Researcher: The binder covers an exposed strand of a Flavobacterium glyoxalase, along with the loops and helices around it.

The target sequence is: MQLDHVTIRTGDLETTKLFLIGVFDLVEKERPKMIQHIPGFWLFDGNDPIIHVIKSFGNHLDHASETIDHVGFKLENYTAFKKKLERLKIPYSLMDIEELNERRIFFRTPTGVPLEGVFNESV

The starting minibinder is: SIAAREYMRQAEEIWYSAGSFAEANQQIKEAAKDLDGGEASDELPDGLRLTVRREAPDVVRIIVSPAN

Predicted structure:
Amino acid sequence: MQLDHVTIRTGDLETTKLFLIGVFDLVEKERPKMIQHIPGFWLFDGNDPIIHVIKSFGNHLDHASETIDHVGFKLENYTAFKKKLERLKIPYSLMDIEELNERRIFFRTPTGVPLEGVFNESV
Amino acid sequence: SIAAREYMRQAEEIWYSAGSFAEANQQIKEAAKDLDGGEASDELPDGLRLTVRREAPDVVRIIVSPAN
């Protein structure tokens, strides 16, 4: 298991971008076309987009306006992981992203902290 | 069906208003109450297809693929 990415929610995209690039020596590269409609950007360490930043439009019932939105983990064996969540009675939702050859599982901690599993497997 | 069309209209609205894949997935799951074991799909702008499939009473899969 590896940490895949962290997603940051902020109302000030430009200030956040300059700070993260300056502190961590990251590089902004173009996001996949399917997400370009979402205000935000990705920062890369080499070819890995390890920080995702999305625009906050204020507080919501489920999240603060300036926060870590969620973390994603790079995982293997999609079917076994999904069965494990079912055995543990953990609610989950699924997303397949054919262009990226990715399968994603979304779930939460018991207290509501959002988590994401990212599987680089055929859809 | 009329229910499937209304559901896909809501799903597309959520897809374009959500701030992340995780948020879109959660909101579409909450809207998916009327897809009992079925699926619905529609084309998005930019040559993509959004498909929503209910795989179990409490499990929804969202599929993003190239449009034909």
């Amino acid at each position: 298991m590896q940490l895949d990415h962290v997603t940051i929610r902020t109302g000030d995209l430009e200030t956040t971008k300059l700070f993260l690039i300056g502190v961590f020596d990251l590089v902004e590269k173009e996001r996949p076309k399917m997400i370009q409609h979402i205000p935000g950007f990705w920062l890369f360490d080499g070819n890995d987009p390890i920080i995702h930043v999305i625009k906050s439009f204020g507080n919501h019932l489920d999240h603060a306006s300036e926060t870590i939105d969620h973390v994603g983990f790079k995982l293997e064996n999609y079917t076994a992981f999904k069965k494990k969540l079912e055995r543990l009675k953990i609610p989950y939702s699924l997303m397949d992203i054919e262009e990226l050859n990715e399968r994603r599982i979304f779930f939460r901690t018991p207290t509501g902290v959002p988590l994401e599993g990212v599987f680089n497997e055929s859809v | 069906s009329i229910a499937a069309r209304e559901y896909m209209r809501q799903a597309e609205e959520i897809w374009y208003s959500a701030g992340s894949f995780a948020e879109a997935n959660q909101q579409i799951k909450e809207a998916a109450k009327d897809l009992d074991g079925g699926e619905a799909s529609d084309e998005l702008p930019d040559g993509l297809r959004l498909t929503v499939r209910r795989e179990a009473p409490d499990v929804v899969r969202i599929i993003v693929s190239p449009a034909n």

What are the verdicts based on?

Modeller: Both the structures and the binding outcomes are computed from predicted interfaces; nothing is measured. Each design is made from the running best and compared with it.

Researcher: Take phenylalanine in place of the binder's Asp58, a loop residue that grazes target Tyr92. Does it hurt binding?

Modeller: Yes, predicted binding is worse, and the complex has no reliable arrangement. So faint a contact explains little, though an exposed loop may prefer aspartate to an oily ring.

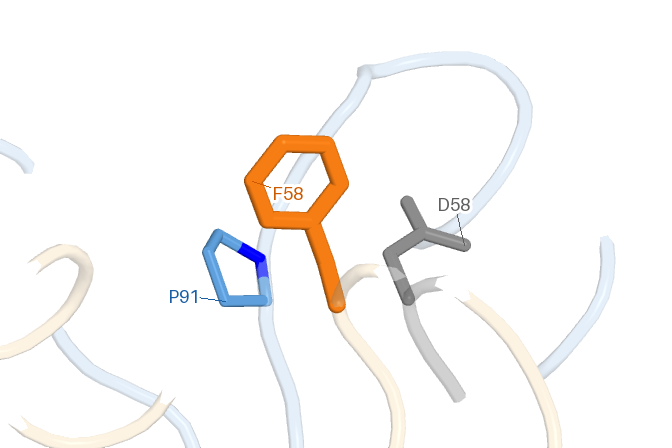
Phenylalanine in place of Asp58 near target Pro91, with the old side chain gray, the new one orange and target residues blue. These views use one predicted model apiece and draw its polar contacts as dashes; a bond that most other predictions lack is treated as absent in the text.

Researcher: Next are tryptophan in place of Phe21 and valine in place of Ile62. Phe21, in helix 2, lies against target Ile35, Met95, Ile97, Arg104 and Phe106. Ile62, in strand 3, touches target Met95 and pairs its backbone with Leu94 and Asp96. Tell me whether binding ends up better or worse.

Modeller: Better, by prediction, so both replacements enter the running best. Trp21 trades target Phe106 for Met34, while Val62 keeps the isoleucine's contacts. The binder's Asn25, Asp46 and Val64 also reach target Met95, Lys33 and Ile97, respectively. The larger ring may fill this hydrophobic patch more fully, but neither replacement can be credited alone.

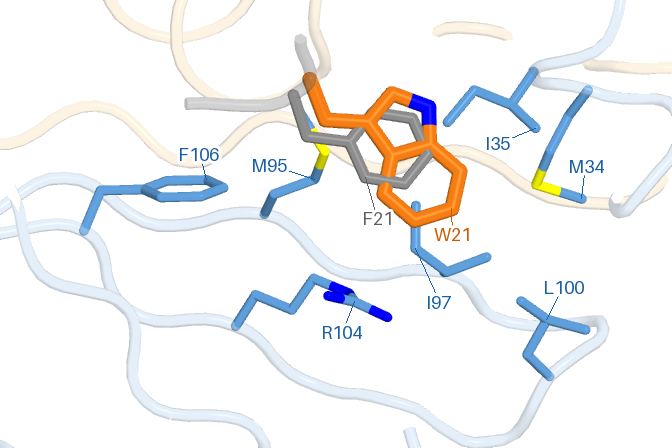
Tryptophan in place of Phe21 among target Met34, Ile35, Met95, Ile97, Arg104 and Phe106.

Researcher: Glu23, in helix 2, starts out salt-bridged to target Arg9 but now only brushes it. Should I worry about phenylalanine in its place?

Modeller: Yes, binding is predicted to worsen greatly, with no dependable placement of the binder. Even a loosely held acid may suit that positive neighbour better than a nonpolar ring does.

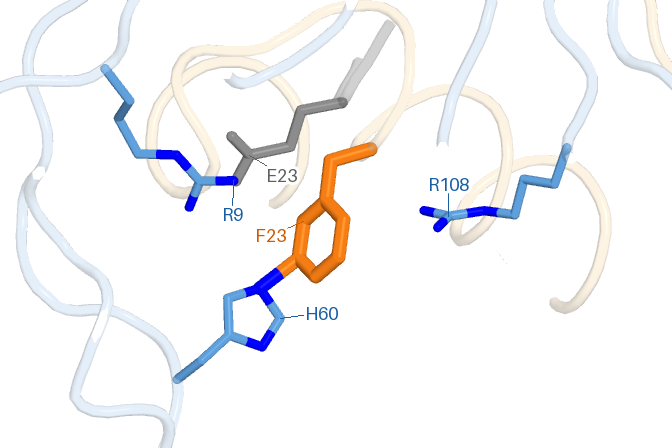
Phenylalanine in place of Glu23 near target Arg9, His60 and Arg108.

Researcher: Tyr16, in helix 1, rests against target His37. Does phenylalanine in its place hurt?

Modeller: Yes, modelled binding falls sharply and the docking becomes uncertain. Only the hydroxyl is removed, and it has no evident hydrogen bond to the target, so the contacts leave this unexplained.

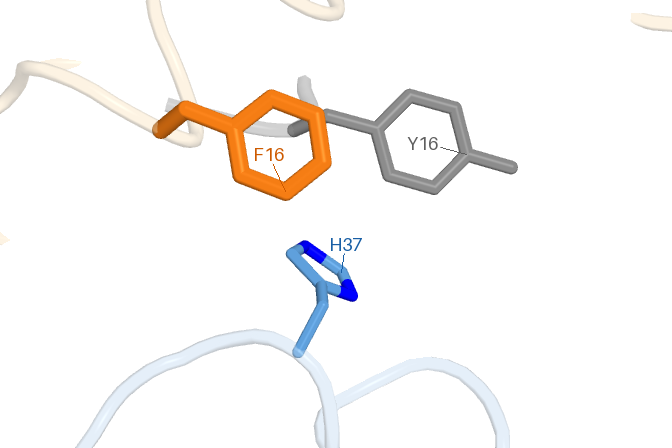
Phenylalanine in place of Tyr16, overlaid on the earlier pose beside target His37.

Researcher: Glu55, in strand 2, just skims target Leu94. Tell me how methionine in its place compares with the running best.

Modeller: Far worse in the prediction, which finds no convincing complex. The glutamate's charge might matter within the binder itself; its contact with the target is too slight to explain this.

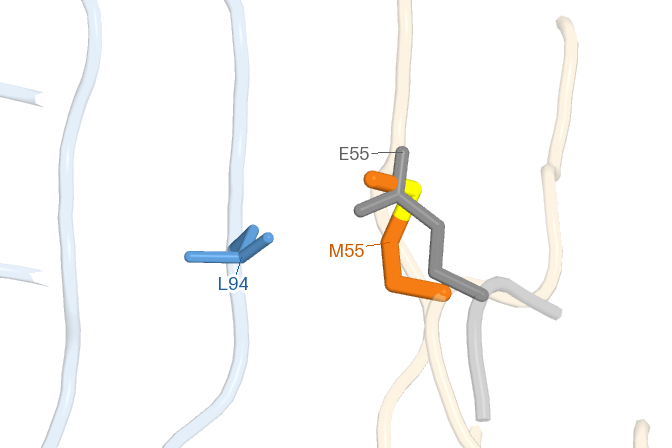
Methionine in place of Glu55, overlaid on the earlier pose beside target Leu94.

Researcher: Trp15, in helix 1, leans on target His37 and Met95 and has a backbone hydrogen bond to His37. I'm worried about tyrosine in its place. Should I be?

Modeller: Yes, expected binding is much weaker, and the binder's position is unresolved. Tyrosine's smaller ring probably cannot span those residues as the indole does.

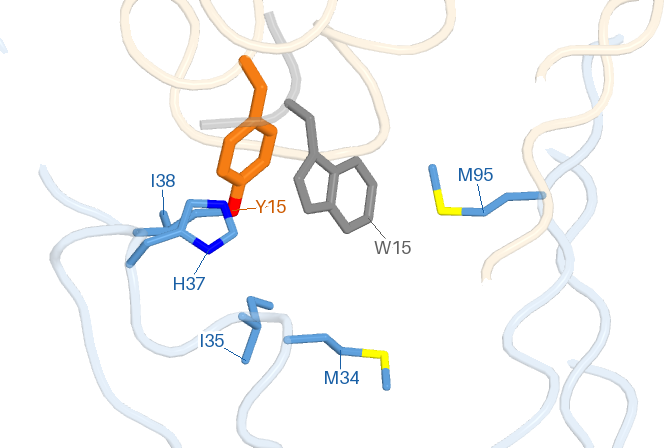
Tyrosine in place of Trp15, overlaid on the earlier pose near target Met34, His37 and Met95.

Researcher: The binder's loop residue Asp46 makes a backbone hydrogen bond to target Lys33. Does threonine in its place hurt?

Modeller: No, predicted binding is essentially unchanged, and the running best stands. Thr46 has no lasting contact with the target, and the binder's Val64 loses target Ile97, suggesting neither interaction is decisive here.

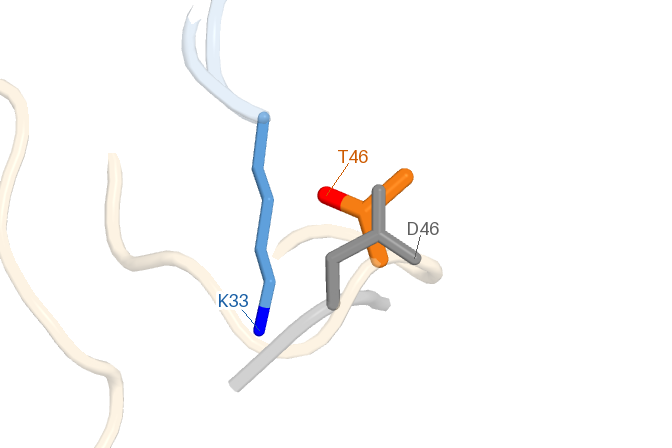
Threonine in place of Asp46 near target Lys33.

Researcher: Arg61, in strand 3, lies along target Leu94 and Asp96, salt-bridges Asp96 and hydrogen-bonds to Tyr78, though it is close to the like-charged Arg103. Tell me whether tryptophan in its place is better or worse.

Modeller: Far worse, as modelled, with no trustworthy binding arrangement. Tryptophan cannot form the salt bridge, which presumably outweighs any relief from repulsion.

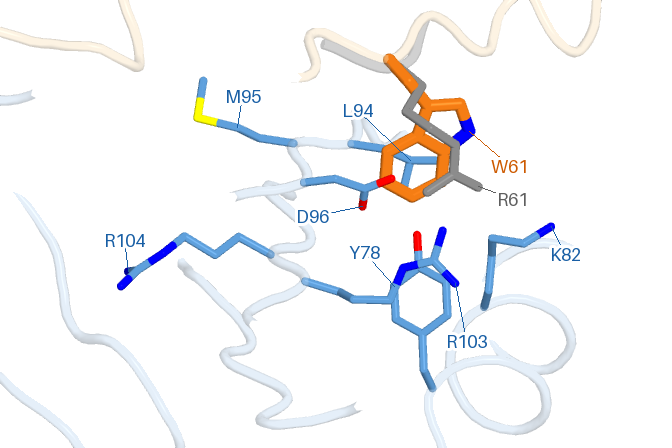
Tryptophan in place of Arg61, overlaid on the earlier pose near target Tyr78, Leu94, Asp96 and Arg103.

Researcher: Ala22, in helix 2, sits against target Phe106. Is lysine in its place cause for worry?

Modeller: Yes, binding is predicted to suffer badly, and the binder finds no settled position. A long, charged side chain probably fits poorly where a methyl group meets an aromatic ring.

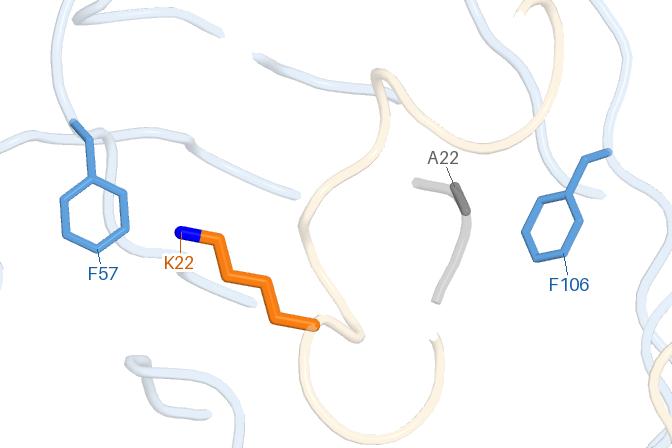
Lysine in place of Ala22, overlaid on the earlier pose near target Phe57 and Phe106.

Researcher: Consider glutamate in place of both Val59 and Val62, in strand 3. Val59 touches target Tyr92 and Leu94, while Val62 touches Met95 and pairs with the target strand. Does this hurt?

Modeller: Yes, computed binding is far worse, without a credible complex. Burying charges against hydrophobic side chains is a likely cost, but the blame cannot be divided between the replacements.

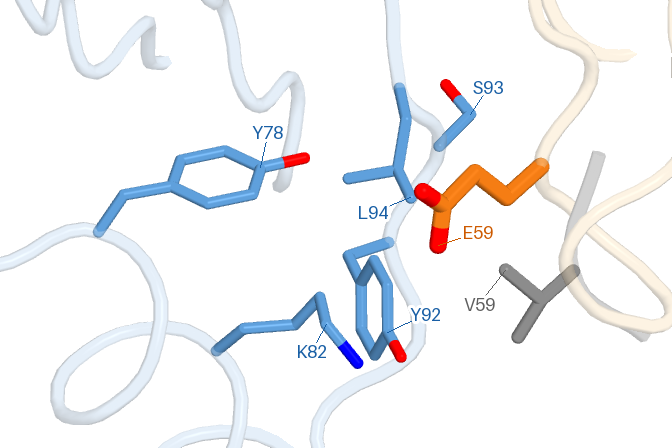
Glutamate in place of Val59, overlaid on the earlier pose near target Tyr92, Ser93 and Leu94.

Researcher: Lys29, in helix 2, hydrogen-bonds to the backbone of target Tyr92. Tell me where leucine in its place leaves binding.

Modeller: Much worse, by prediction, with the docking in doubt. Leucine's side chain cannot donate a hydrogen bond, which may leave that backbone carbonyl without a partner.

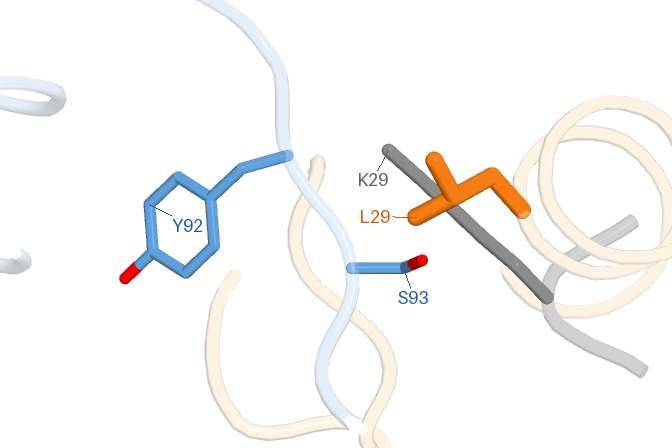
Leucine in place of Lys29 near target Tyr92 and Ser93.

Researcher: Asn25, in helix 2, hydrogen-bonds to target Ser93 and the Leu94 backbone, and touches Met95 and Phe106. I'm worried alanine in its place might wreck binding. Should I be?

Modeller: No, predicted binding improves greatly, and this becomes the running best. Ala25 keeps only the Phe106 contact. The binder's Trp15 gains target Met34, Gln26 hydrogen-bonds to Ser93, and Arg61 settles against Tyr78, while the binder's Val59 and Val60 let go of Leu94. Alanine favors helices and may let the surfaces fit together without burying a polar amide.

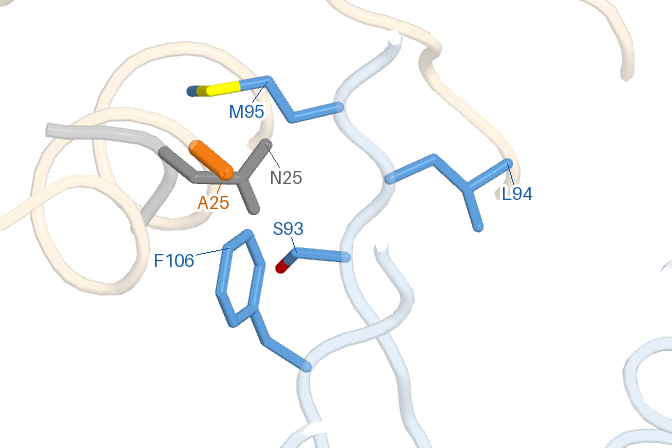
Alanine in place of Asn25 near target Ser93, Leu94, Met95 and Phe106.

Researcher: Arg61 still bonds to target Tyr78 and Asp96 and lies along Leu94, now with both Lys82 and Arg103 nearby. Does leucine in its place hurt?

Modeller: Yes, modelled binding drops steeply. Leu61 touches target Leu94, Met95 and Asp96, but the salt bridge and hydrogen bond are gone. The binder's Trp15 and Trp21 also lose target Met34, although Trp21 gains Trp42. As with tryptophan at 61, hydrophobic contact seems a poor substitute for arginine's polar bonds.

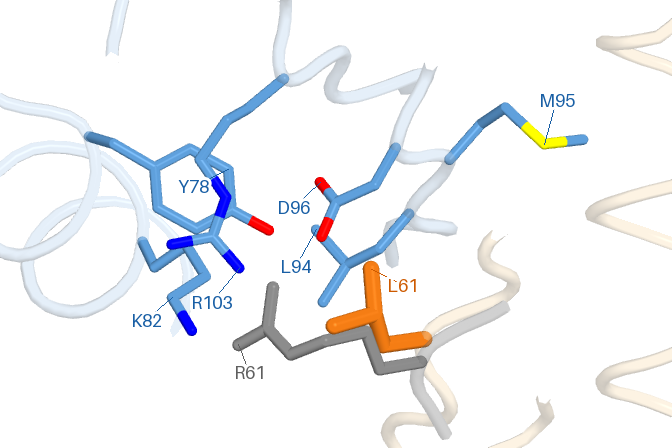
Leucine in place of Arg61 near target Tyr78, Leu94, Met95 and Asp96.

Researcher: Gly38, in a binder loop, has no persistent contact with the target. Tell me whether aspartate in its place is better or worse.

Modeller: Worse, in the prediction. Asp38 stays clear of the target too, so contacts give no explanation. The loop may need backbone angles that glycine adopts more easily.

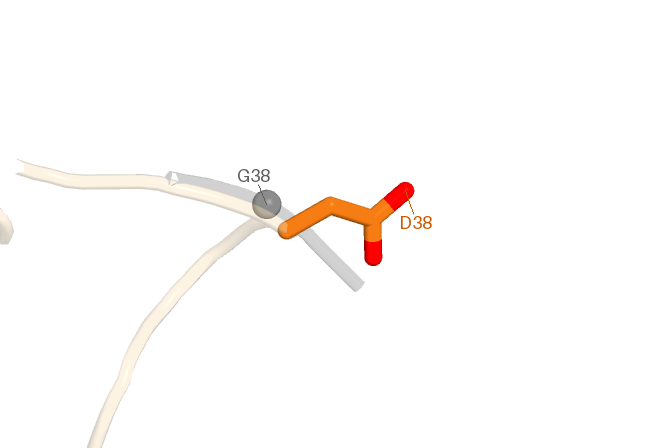
Aspartate in place of Gly38, with no target residue close enough to draw.

Researcher: Tyr7, in helix 1, also makes no regular contact with the target. Should leucine in its place worry me?

Modeller: No, it is expected to enhance binding, and it joins the running best. Leu7 remains off the interface, and the binder's Gln26 loses its hydrogen bond to target Ser93. That doesn't explain the gain; leucine may suit the binder's own helix or core better.

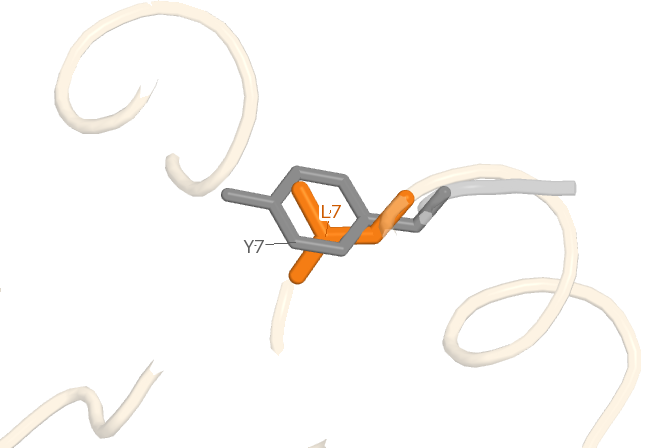
Leucine in place of Tyr7, with no target residue close enough to draw.

Researcher: Asp46 now only grazes target Lys33. Does alanine in its place hurt?

Modeller: Yes, predicted binding is worse. Ala46 rests against Lys33 and the binder's Gln26 regains target Ser93, but its Pro66 loses target Glu99. Threonine was tolerated earlier, so the missing charge is an unconvincing explanation. Perhaps this loop prefers a polar residue.

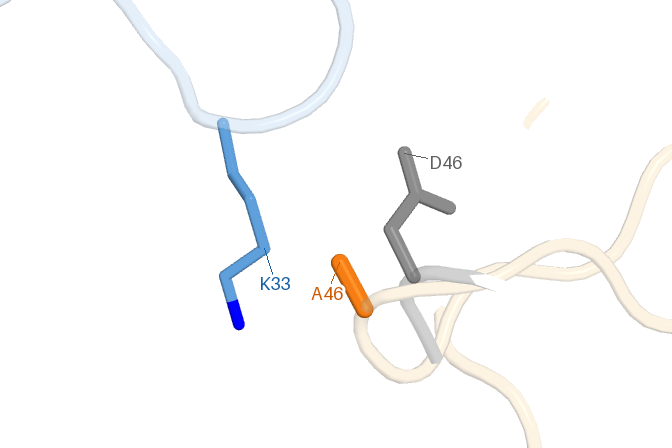
Alanine in place of Asp46 near target Lys33.

Researcher: Now take methionine in place of Leu48 and proline in place of Val62. Leu48, in strand 2, touches target Lys33 and Met34; Val62 touches Met95 and pairs with Leu94 and Asp96. Tell me whether that is better or worse.

Modeller: Far worse, as computed, and no reliable complex emerges. Proline lacks the backbone amide hydrogen needed for strand pairing, making it the likelier cause, though neither replacement appears alone.

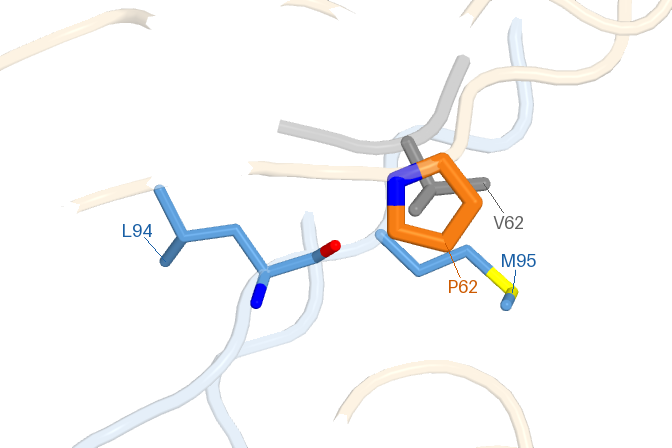
Proline in place of Val62, overlaid on the earlier pose near target Leu94 and Met95.

Researcher: This design has leucine in place of Lys29, which bonds to the target's Tyr92 backbone, and glutamate in place of Ile63, which lies against target Asp96 from strand 3. Should I worry?

Modeller: Yes, binding is predicted to be far worse, with the binder's placement unclear. Glu63 might repel Asp96, but Leu29 alone was already very damaging, so the glutamate's share is unknown.

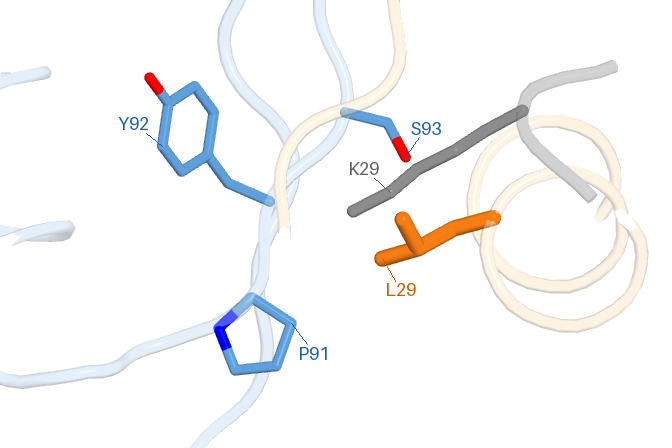
Leucine in place of Lys29 near target Pro91, Tyr92 and Ser93.

Researcher: Gln26, in helix 2, lightly brushes target Ser93. Does glutamate in its place hurt?

Modeller: No, predicted binding is about the same, so the replacement is not kept. Glu26 forms a salt bridge with target Arg108, but the cost of shedding water may cancel the attraction.

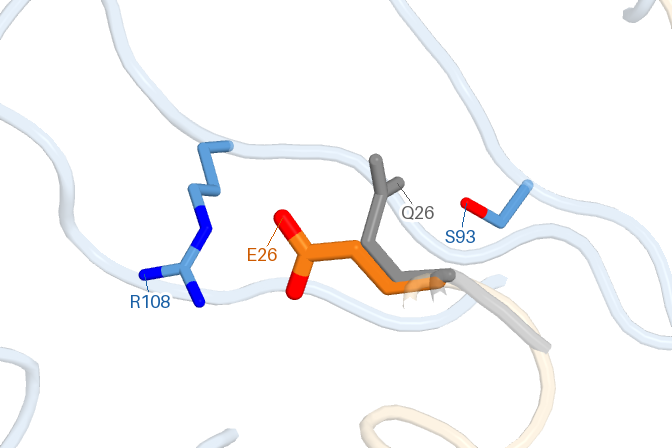
Glutamate in place of Gln26 near target Ser93 and Arg108.

Researcher: Which design is best overall?

Modeller: The one combining Leu7, Trp21, Ala25 and Val62. It is predicted to bind far better than the start, with a confidently modelled interface.

Its sequence is: SIAARELMRQAEEIWYSAGSWAEAAQQIKEAAKDLDGGEASDELPDGLRLTVRREAPDVVRVIVSPAN

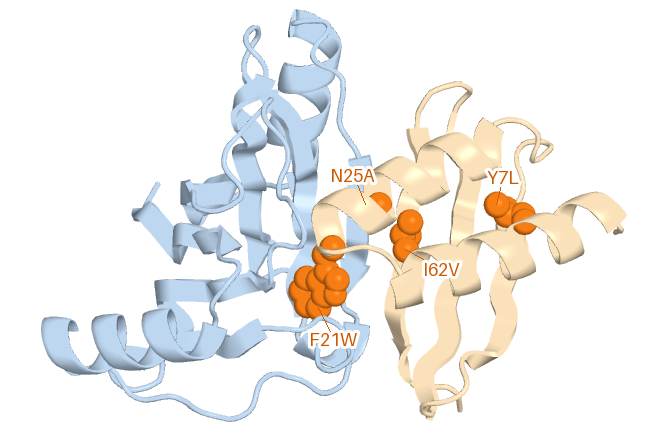
The final complex, with the target pale blue, the binder pale orange and side chains that differ from the start as orange spheres.

Researcher: What does this target want from a binder?

Modeller: The predictions favor a strand that pairs through the backbones of binder residues 62 and 64 with target Leu94, Asp96 and Glu98. On that strand, they favor hydrophobic side chains at 59 and 62, and arginine at 61 to engage target Asp96 and Tyr78.

From the binder's helices, they favor large rings at 15 and 21 over target Met34 and Met95, and tyrosine at 16 against His37. Small alanines at 22 and 25 suit target Phe106, while glutamate at 23 faces Arg9 and lysine at 29 reaches the Tyr92 backbone. Away from the interface, leucine at 7 and glycine at 38 are preferred.

They argue against proline or buried charges in the pairing strand, a long charged side chain at 22, and hydrophobic replacements at 23, 29, 55, 58 or 61. An added salt bridge need not improve predicted binding, and giving up hydrogen bonds, as at 25, can be worthwhile.